# Nanobody variants against a RelE/ParE family toxin

The target is a type II toxin-antitoxin system RelE/ParE family toxin from Thermoplasmata.

Target sequence: MSYRVMLSEEAVAYLRKIDKAMAARIYSWIAKNLEGCTNPRRIGKALKGNHSGEWRYRVGDHRLLARIEDEVITIYNFEIGHRSNVYD

Starting nanobody, numbered sequentially along the chain: QVKLQESGGGLVQPGGSLRLSCASSVPLYSISAMGWYRQAPGKQRELVAGIIYDGRTNYADSVKGRFTISRDDAKNTVFLQMNSLTTEDTAVYYCNAKVILISGPYDYWGQGTQVTVSS

Computed backbone of the complex, before any changes:
Amino acid sequence: MSYRVMLSEEAVAYLRKIDKAMAARIYSWIAKNLEGCTNPRRIGKALKGNHSGEWRYRVGDHRLLARIEDEVITIYNFEIGHRSNVYD
Amino acid sequence: QVKLQESGGGLVQPGGSLRLSCASSVPLYSISAMGWYRQAPGKQRELVAGIIYDGRTNYADSVKGRFTISRDDAKNTVFLQMNSLTTEDTAVYYCNAKVILISGPYDYWGQGTQVTVSS
């Protein structure tokens, strides 16, 4: 069974606003690592304090906030990662 | 692959009611908008009712006050309650899901369910 990536409206708006080369890198990373994968939790980390469904990936300084359920990975938002937050 | 399965169509007399269901193979929070469209013979497919991810709804003028769209996130299902039906409501009703794939916006469609309002 393989997973499909879907993007929220907020996630698309974020990608439209950032540097175009960085957006293309993020799209390519998602296509290579997440779209069609069989184990979306092989990479990334569970969100802090969350025990169900919510996951996080990183591409460059951008953190991809995701929910994983029923063979879908939904990228619902993004944020800029901070190096001082060692738990991320 | 998102799959949509409609049910609840059939034959009903004018003034009657039907409830259509559309079960999604994926969680509804993954879907930007869901809706019902209908197509009568010789006519273009038209929007009947829609519900977006934040719960806001919209309706065609011809069905306002008679039809209600709702969702049950636990069942991954959207419903269309159709009351006070008339022969003008006779059509094939299609469930639609609008999503955003990595390749861009995309629409998934069900196979349709026939609603026939006849004496």

All structures and binding effects described here are computed, and none has been tested by experiment.

## CDR3 at the target's first strand and helices

The first variant has proline in place of Ile102, a CDR3 residue that rests against the target's Val5, Ile30, Ala31 and Glu35. Predicted binding is much weaker than for the starting design, which remains the template for further swaps. No reliable pose emerges. Proline restricts the backbone and has no amide hydrogen, so it may distort the loop as well as remove isoleucine's packing.

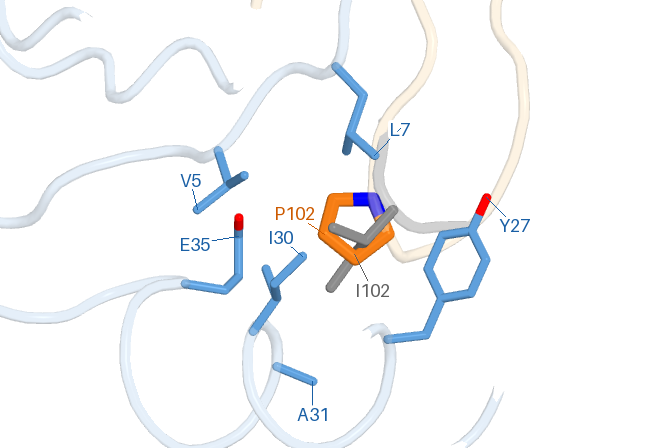
Proline in place of Ile102 near target Val5, Ile30 and Glu35, with the old side chain gray, the new one orange and target residues blue. Here and below, any dashes link polar atoms that lie close in one sampled model; the discussion ignores those that don't recur across predictions.

Tryptophan in place of Ile100 alters a CDR3 residue that forms a backbone hydrogen bond with the target's Leu7 and packs against Leu7, Glu9 and Val12. The result is a large predicted loss, and the swap is dropped. The model cannot place this variant with confidence, perhaps because the indole is too bulky to fit while the backbones stay paired.

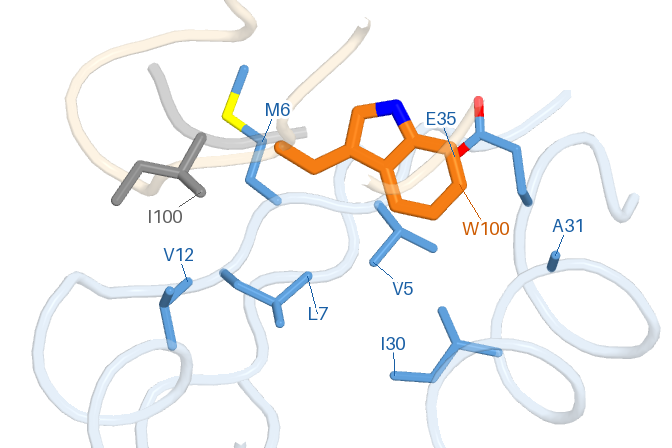
Tryptophan in place of Ile100, with target Val5, Leu7 and Val12.

## CDR1 near Val72

In CDR1, leucine in place of Val26 lengthens a side chain that touches the target's Val72. Predicted binding is essentially unchanged, and the template keeps valine. Leucine lies against the target's Met6 instead, apparently trading one hydrophobic contact for another of similar value.

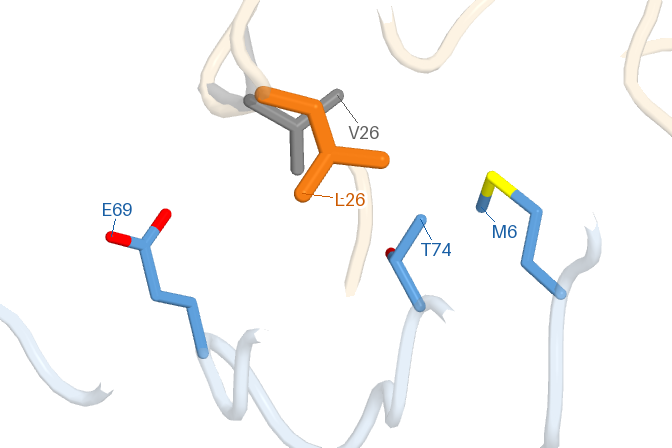
Leucine in place of Val26 near target Met6, Glu69 and Thr74, with the old binder overlaid on the new pose.

## CDR3 from Arg4 to Glu35

One variant combines phenylalanine in place of Ile100, the partner of target Leu7, with tryptophan in place of Tyr108, a CDR3 residue hydrogen-bonded to target Arg4. It is far inferior by the score, and neither swap is kept. Its pose is uncertain. Crowding at position 100 and removal of the tyrosine hydroxyl are both plausible causes, and this variant cannot separate them.

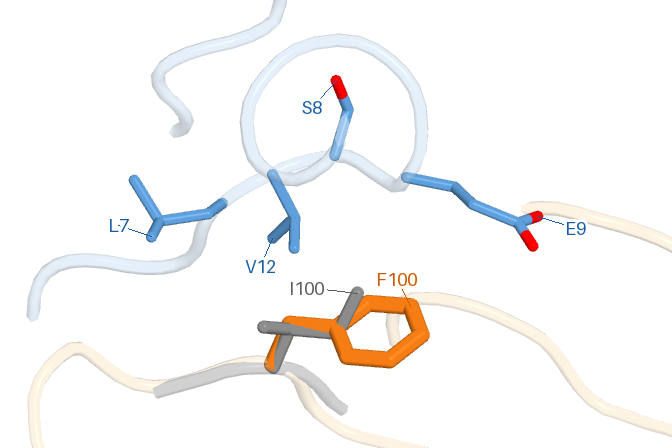
Phenylalanine in place of Ile100, with target Leu7, Ser8, Glu9 and Val12.

Phenylalanine in place of Leu101 puts a ring where CDR3 leans on the target's Arg4. The swap is predicted to destabilize the complex and is set aside. The ring reaches both Arg4 and Met6, and the binder's Ile102 gains a backbone hydrogen bond to target Val5. In CDR1, however, Val26 leaves target Val72, and both Pro27 and Tyr29 lose their contacts with target Glu69. Accommodating the ring may cost more than it contributes.

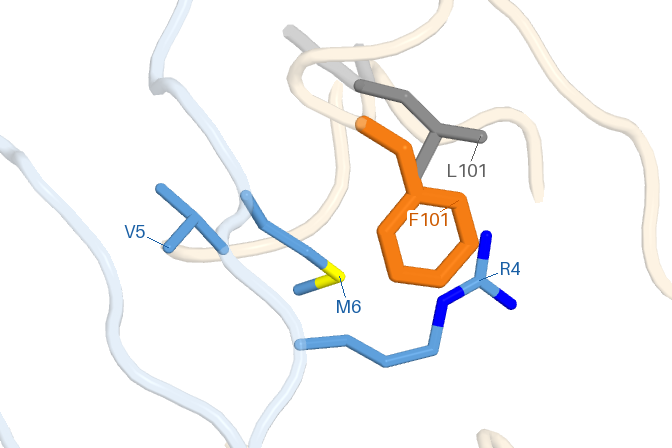
Phenylalanine in place of Leu101, with target Arg4, Val5 and Met6.

Histidine in place of Tyr108 changes only the residue that hydrogen-bonds to the target's Arg4. A large predicted loss follows, so tyrosine stays. There is no dependable pose to inspect, but the shorter histidine may fail to reach Arg4 or to support the loop as tyrosine does.

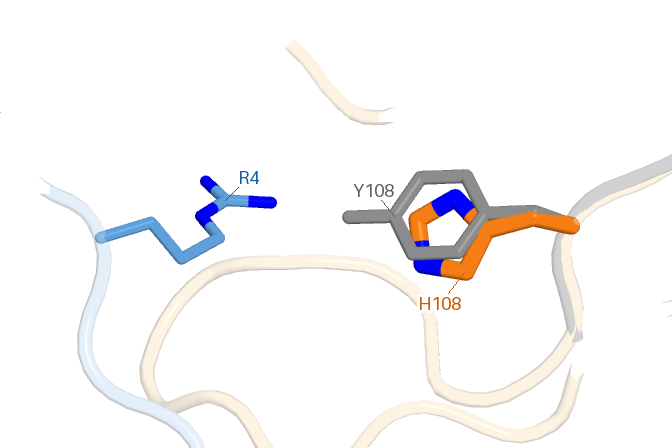
Histidine in place of Tyr108 near target Arg4, with the variant overlaid on the earlier design's pose.

With tyrosine in place of Ile102, an aromatic side chain faces the target's Val5, Ile30, Ala31 and Glu35. Predicted binding is weaker, and the template is retained. Tyrosine preserves those contacts, adds target Tyr27 and forms a backbone hydrogen bond with Val5, while the binder's Ser30 packs against target Thr74. However, the binder's Tyr29 loses its packing with target Arg67 and its hydrogen bond to Glu69. A larger group in CDR3 may again unsettle CDR1.

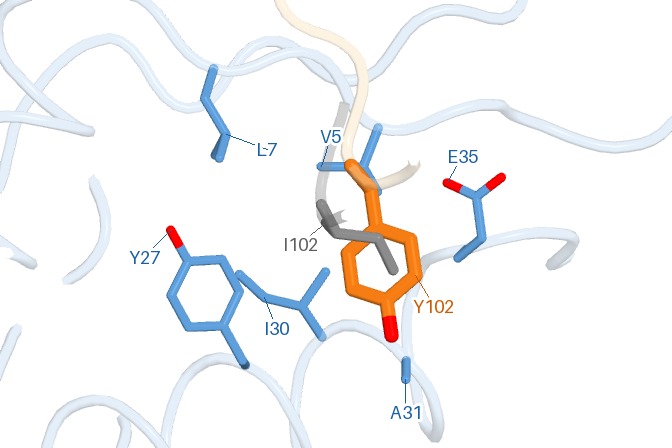
Tyrosine in place of Ile102, with target Val5, Tyr27, Ile30, Ala31 and Glu35.

## CDR1 and CDR2 beside the target's strands

The next variant has histidine in place of Ser30, which hydrogen-bonds to the target's Thr74 from CDR1, and serine in place of Ile52, a CDR2 residue without steady target contact. It is superior by the score and becomes the template, carrying both swaps forward.

His30 packs against the target's Arg67, Thr74 and Tyr76, while Ser52 still has no stable partner. The pose also shifts. The binder's Gln1 and Ile102 gain backbone hydrogen bonds to target Asp70 and Val5, respectively. Pro27 moves from target Glu69 to Arg67, Val26 leaves Val72, and Tyr29 leaves Arg67. A flat, polar ring plausibly suits this partly polar surface, although an indirect contribution from Ser52 cannot be excluded.

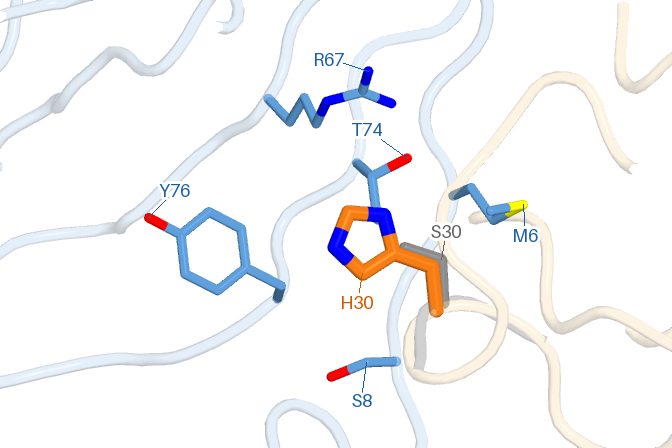
Histidine in place of Ser30 near target Arg67, Thr74 and Tyr76, with the old binder overlaid on the new pose.

Isoleucine in place of His30, which covers target Arg67, Thr74 and Tyr76, is paired with isoleucine in place of Ser32, a CDR1 residue that touches and hydrogen-bonds to target Glu9. Together they are predicted to destabilize the complex severely, and both are discarded. The binder's Ile30 keeps Thr74 but exchanges Arg67 and Tyr76 for Met6, Leu7 and Ser8. Ile32 touches Glu9 with no hydroxyl to offer its carboxylate, and the backbone bond from Ile102 to target Val5 disappears. Either swap could be responsible.

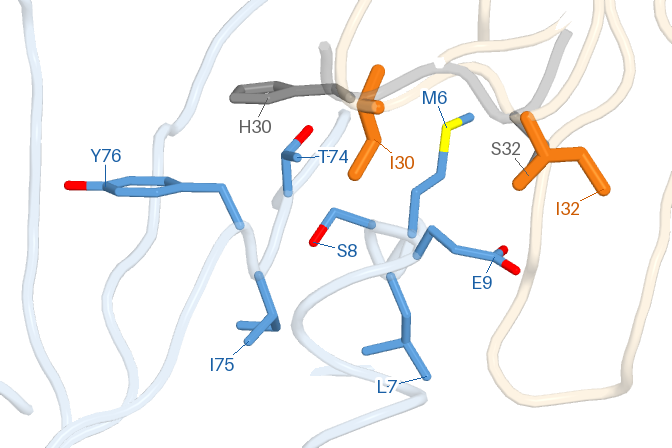
Isoleucine in place of both His30 and Ser32, with target Met6, Ser8, Glu9, Thr74 and Tyr76.

Tryptophan in place of Val26 enlarges a residue that now only grazes the target's Met6. The variant is far inferior by the score, so valine remains. The indole spreads over target Met6, Arg67, Glu69 and Val72, while the binder's Ile102 loses its packing with Val5. Since leucine was tolerated in the earlier template, tryptophan may exceed the available room, though the contacts alone do not explain so large an effect.

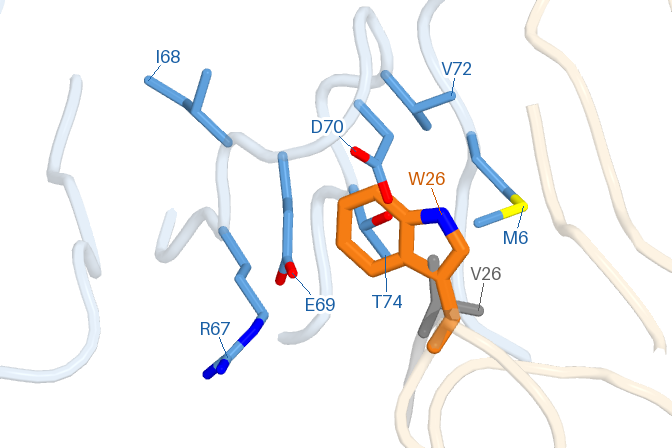
Tryptophan in place of Val26, with target Met6, Arg67, Glu69 and Val72.

## CDR2 and CDR3 around Glu9 and Met6

Leucine in place of Tyr53, a CDR2 residue lying against target Glu9, comes with serine in place of Ile100, which pairs with the target's Leu7 backbone and touches Glu9 and Val12. Predicted binding is much weaker, and the template is unchanged. No convincing pose is found. Both swaps shrink side chains facing the same helix, probably leaving it poorly covered, but their separate effects are unknown.

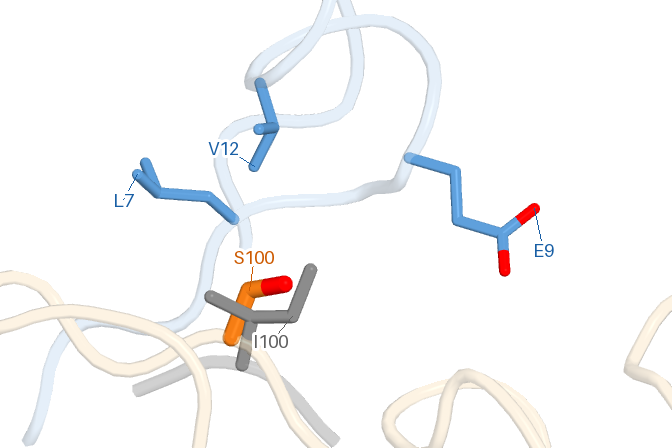
Serine in place of Ile100, with target Leu7, Glu9 and Val12.

Phenylalanine in place of Leu101 is tested in the current template, where leucine contacts the target's Met6. Here the predicted loss is large, and the swap is rejected. The ring touches target Arg4, Val5 and Met6, and no contact elsewhere is clearly lost. The contacts give no evident cause, but both templates favor leucine over the rigid ring.

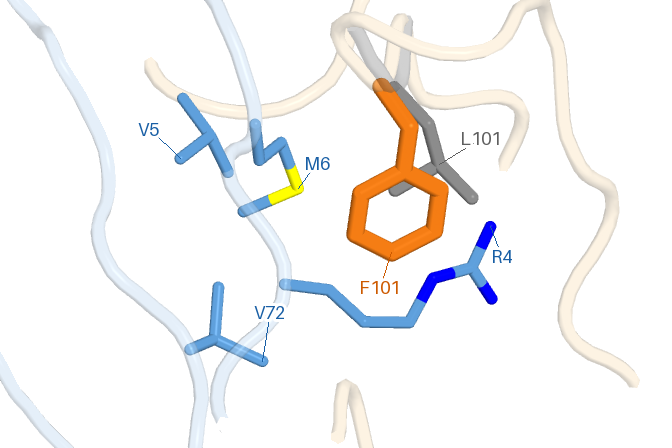
Phenylalanine in place of Leu101, with target Arg4, Val5, Met6 and Val72.

## CDR1 near Tyr76

Leucine in place of Tyr29 removes a CDR1 ring that packs against the target's Tyr76 in this template. The swap is predicted to stabilize the complex, and the variant becomes the new template. Leu29 only brushes target Ser8, so added contact does not account for the gain. The smaller side chain may let the loop or the neighboring His30 settle more comfortably.

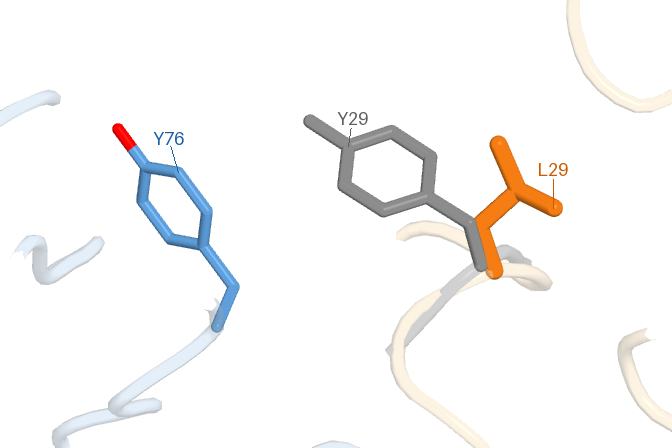
Leucine in place of Tyr29, with target Tyr76.

## CDR3 at Leu7 and Val12

Threonine in place of Ile100 keeps a branched side chain at the position that bonds to the target's Leu7 backbone and packs against Glu9 and Val12. This variant is inferior by the score and is not carried forward. The backbone hydrogen bond survives, but the packing with Glu9 and Val12 does not. Given the result with tryptophan, the site seems to need a medium-sized hydrophobic group, and threonine is probably too short and polar.

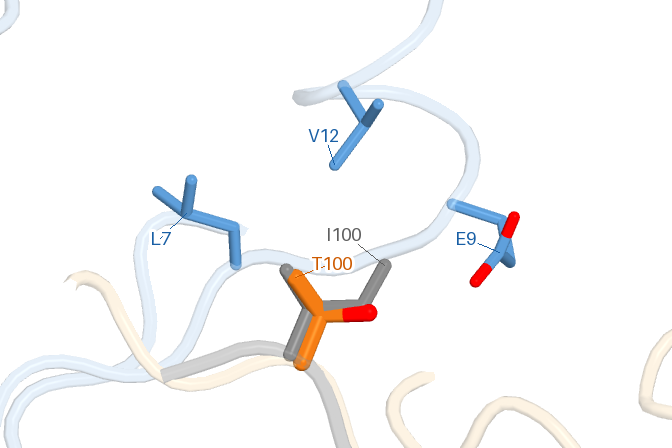
Threonine in place of Ile100, with target Leu7, Glu9 and Val12.

## CDR1 at Arg67

Methionine in place of His30 substitutes a flexible chain for the ring lying on the target's Arg67, Thr74 and Tyr76. The predicted loss is large, and histidine is retained. Methionine keeps Thr74 and Tyr76 but misses Arg67. This isolated swap supports a direct role for histidine, whose flat ring may suit the arginine better than a nonpolar chain does.

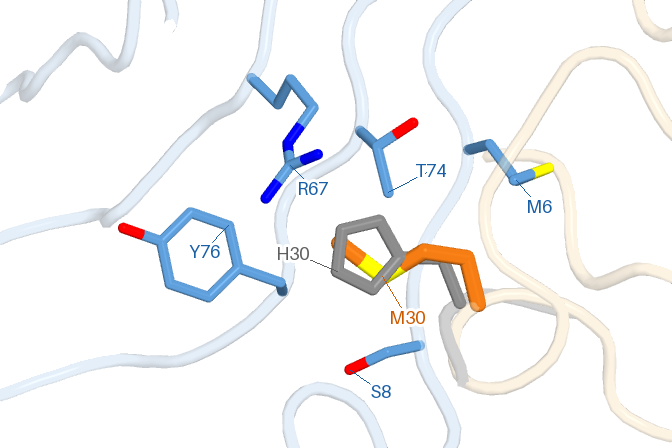
Methionine in place of His30, with target Arg67, Thr74 and Tyr76.

Arginine in place of Pro27 introduces a positive charge where CDR1 touches the target's Arg67. Predicted binding is stronger, and the swap joins the template. Arg27 packs against Arg67 despite their like charges, while the binder's Ile102 loses its packing with target Val5. These contacts do not explain the gain. Arginine side chains can stack, and nearby acidic residues such as target Glu69 might offset the repulsion, but no salt bridge is evident.

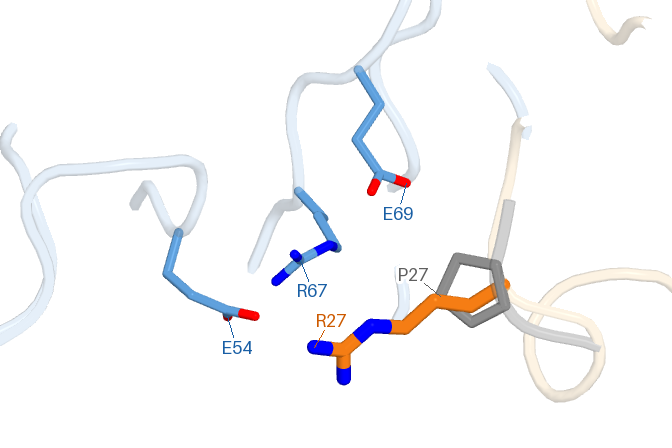
Arginine in place of Pro27, with target Glu54, Arg67 and Glu69.

## The resulting design

The best design has arginine in place of Pro27, leucine in place of Tyr29, histidine in place of Ser30 and serine in place of Ile52. Its predicted binding is much stronger than that of the starting nanobody, and its interface is modeled with confidence.

Final sequence: QVKLQESGGGLVQPGGSLRLSCASSVRLLHISAMGWYRQAPGKQRELVAGISYDGRTNYADSVKGRFTISRDDAKNTVFLQMNSLTTEDTAVYYCNAKVILISGPYDYWGQGTQVTVSS

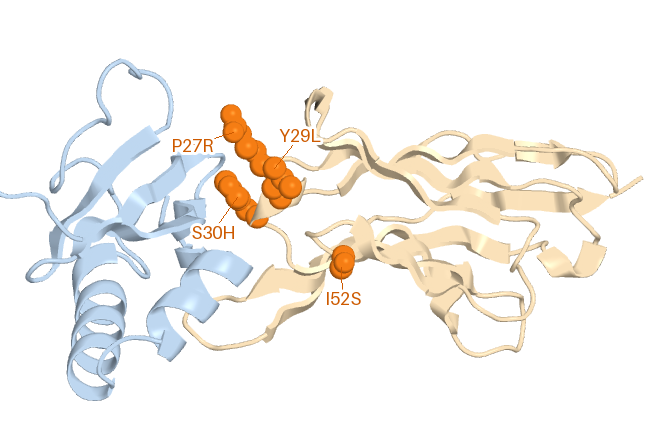
The whole final complex, with the target pale blue, the binder pale orange and side chains that differ from the start as orange spheres.

## What this target wants from a binder

The predictions favor a CDR3 that runs along the target's first strand, with backbone hydrogen bonds from Ile100 to target Leu7 and from Ile102 to target Val5. Medium-sized aliphatic side chains suit this stretch. Ile100 covers the target's Leu7, Glu9 and Val12, Val99 and Leu101 meet Met6, and Ile102 rests on Tyr27, Ile30 and Glu35. The binder's Tyr108 is preferred over histidine, although it has no steady target contact in the final pose.

In CDR1, the predictions favor histidine at position 30 against the target's Arg67, Thr74 and Tyr76, with leucine at 29 and arginine at 27, though the reasons for those two are unclear. The binder's Ser32 supplies a hydrogen bond to target Glu9, Tyr53 covers Glu9 and Glu10, and framework residues Gln1 and Ser25 meet Asp70. None of these supporting positions is tested alone.

The models argue against aromatic rings at binder positions 100 to 102, proline at 102, a small polar residue at 100, methionine at 30 and tryptophan at 26. Larger side chains often touch more of this target while weakening predicted binding, so fit appears to matter more than added contact.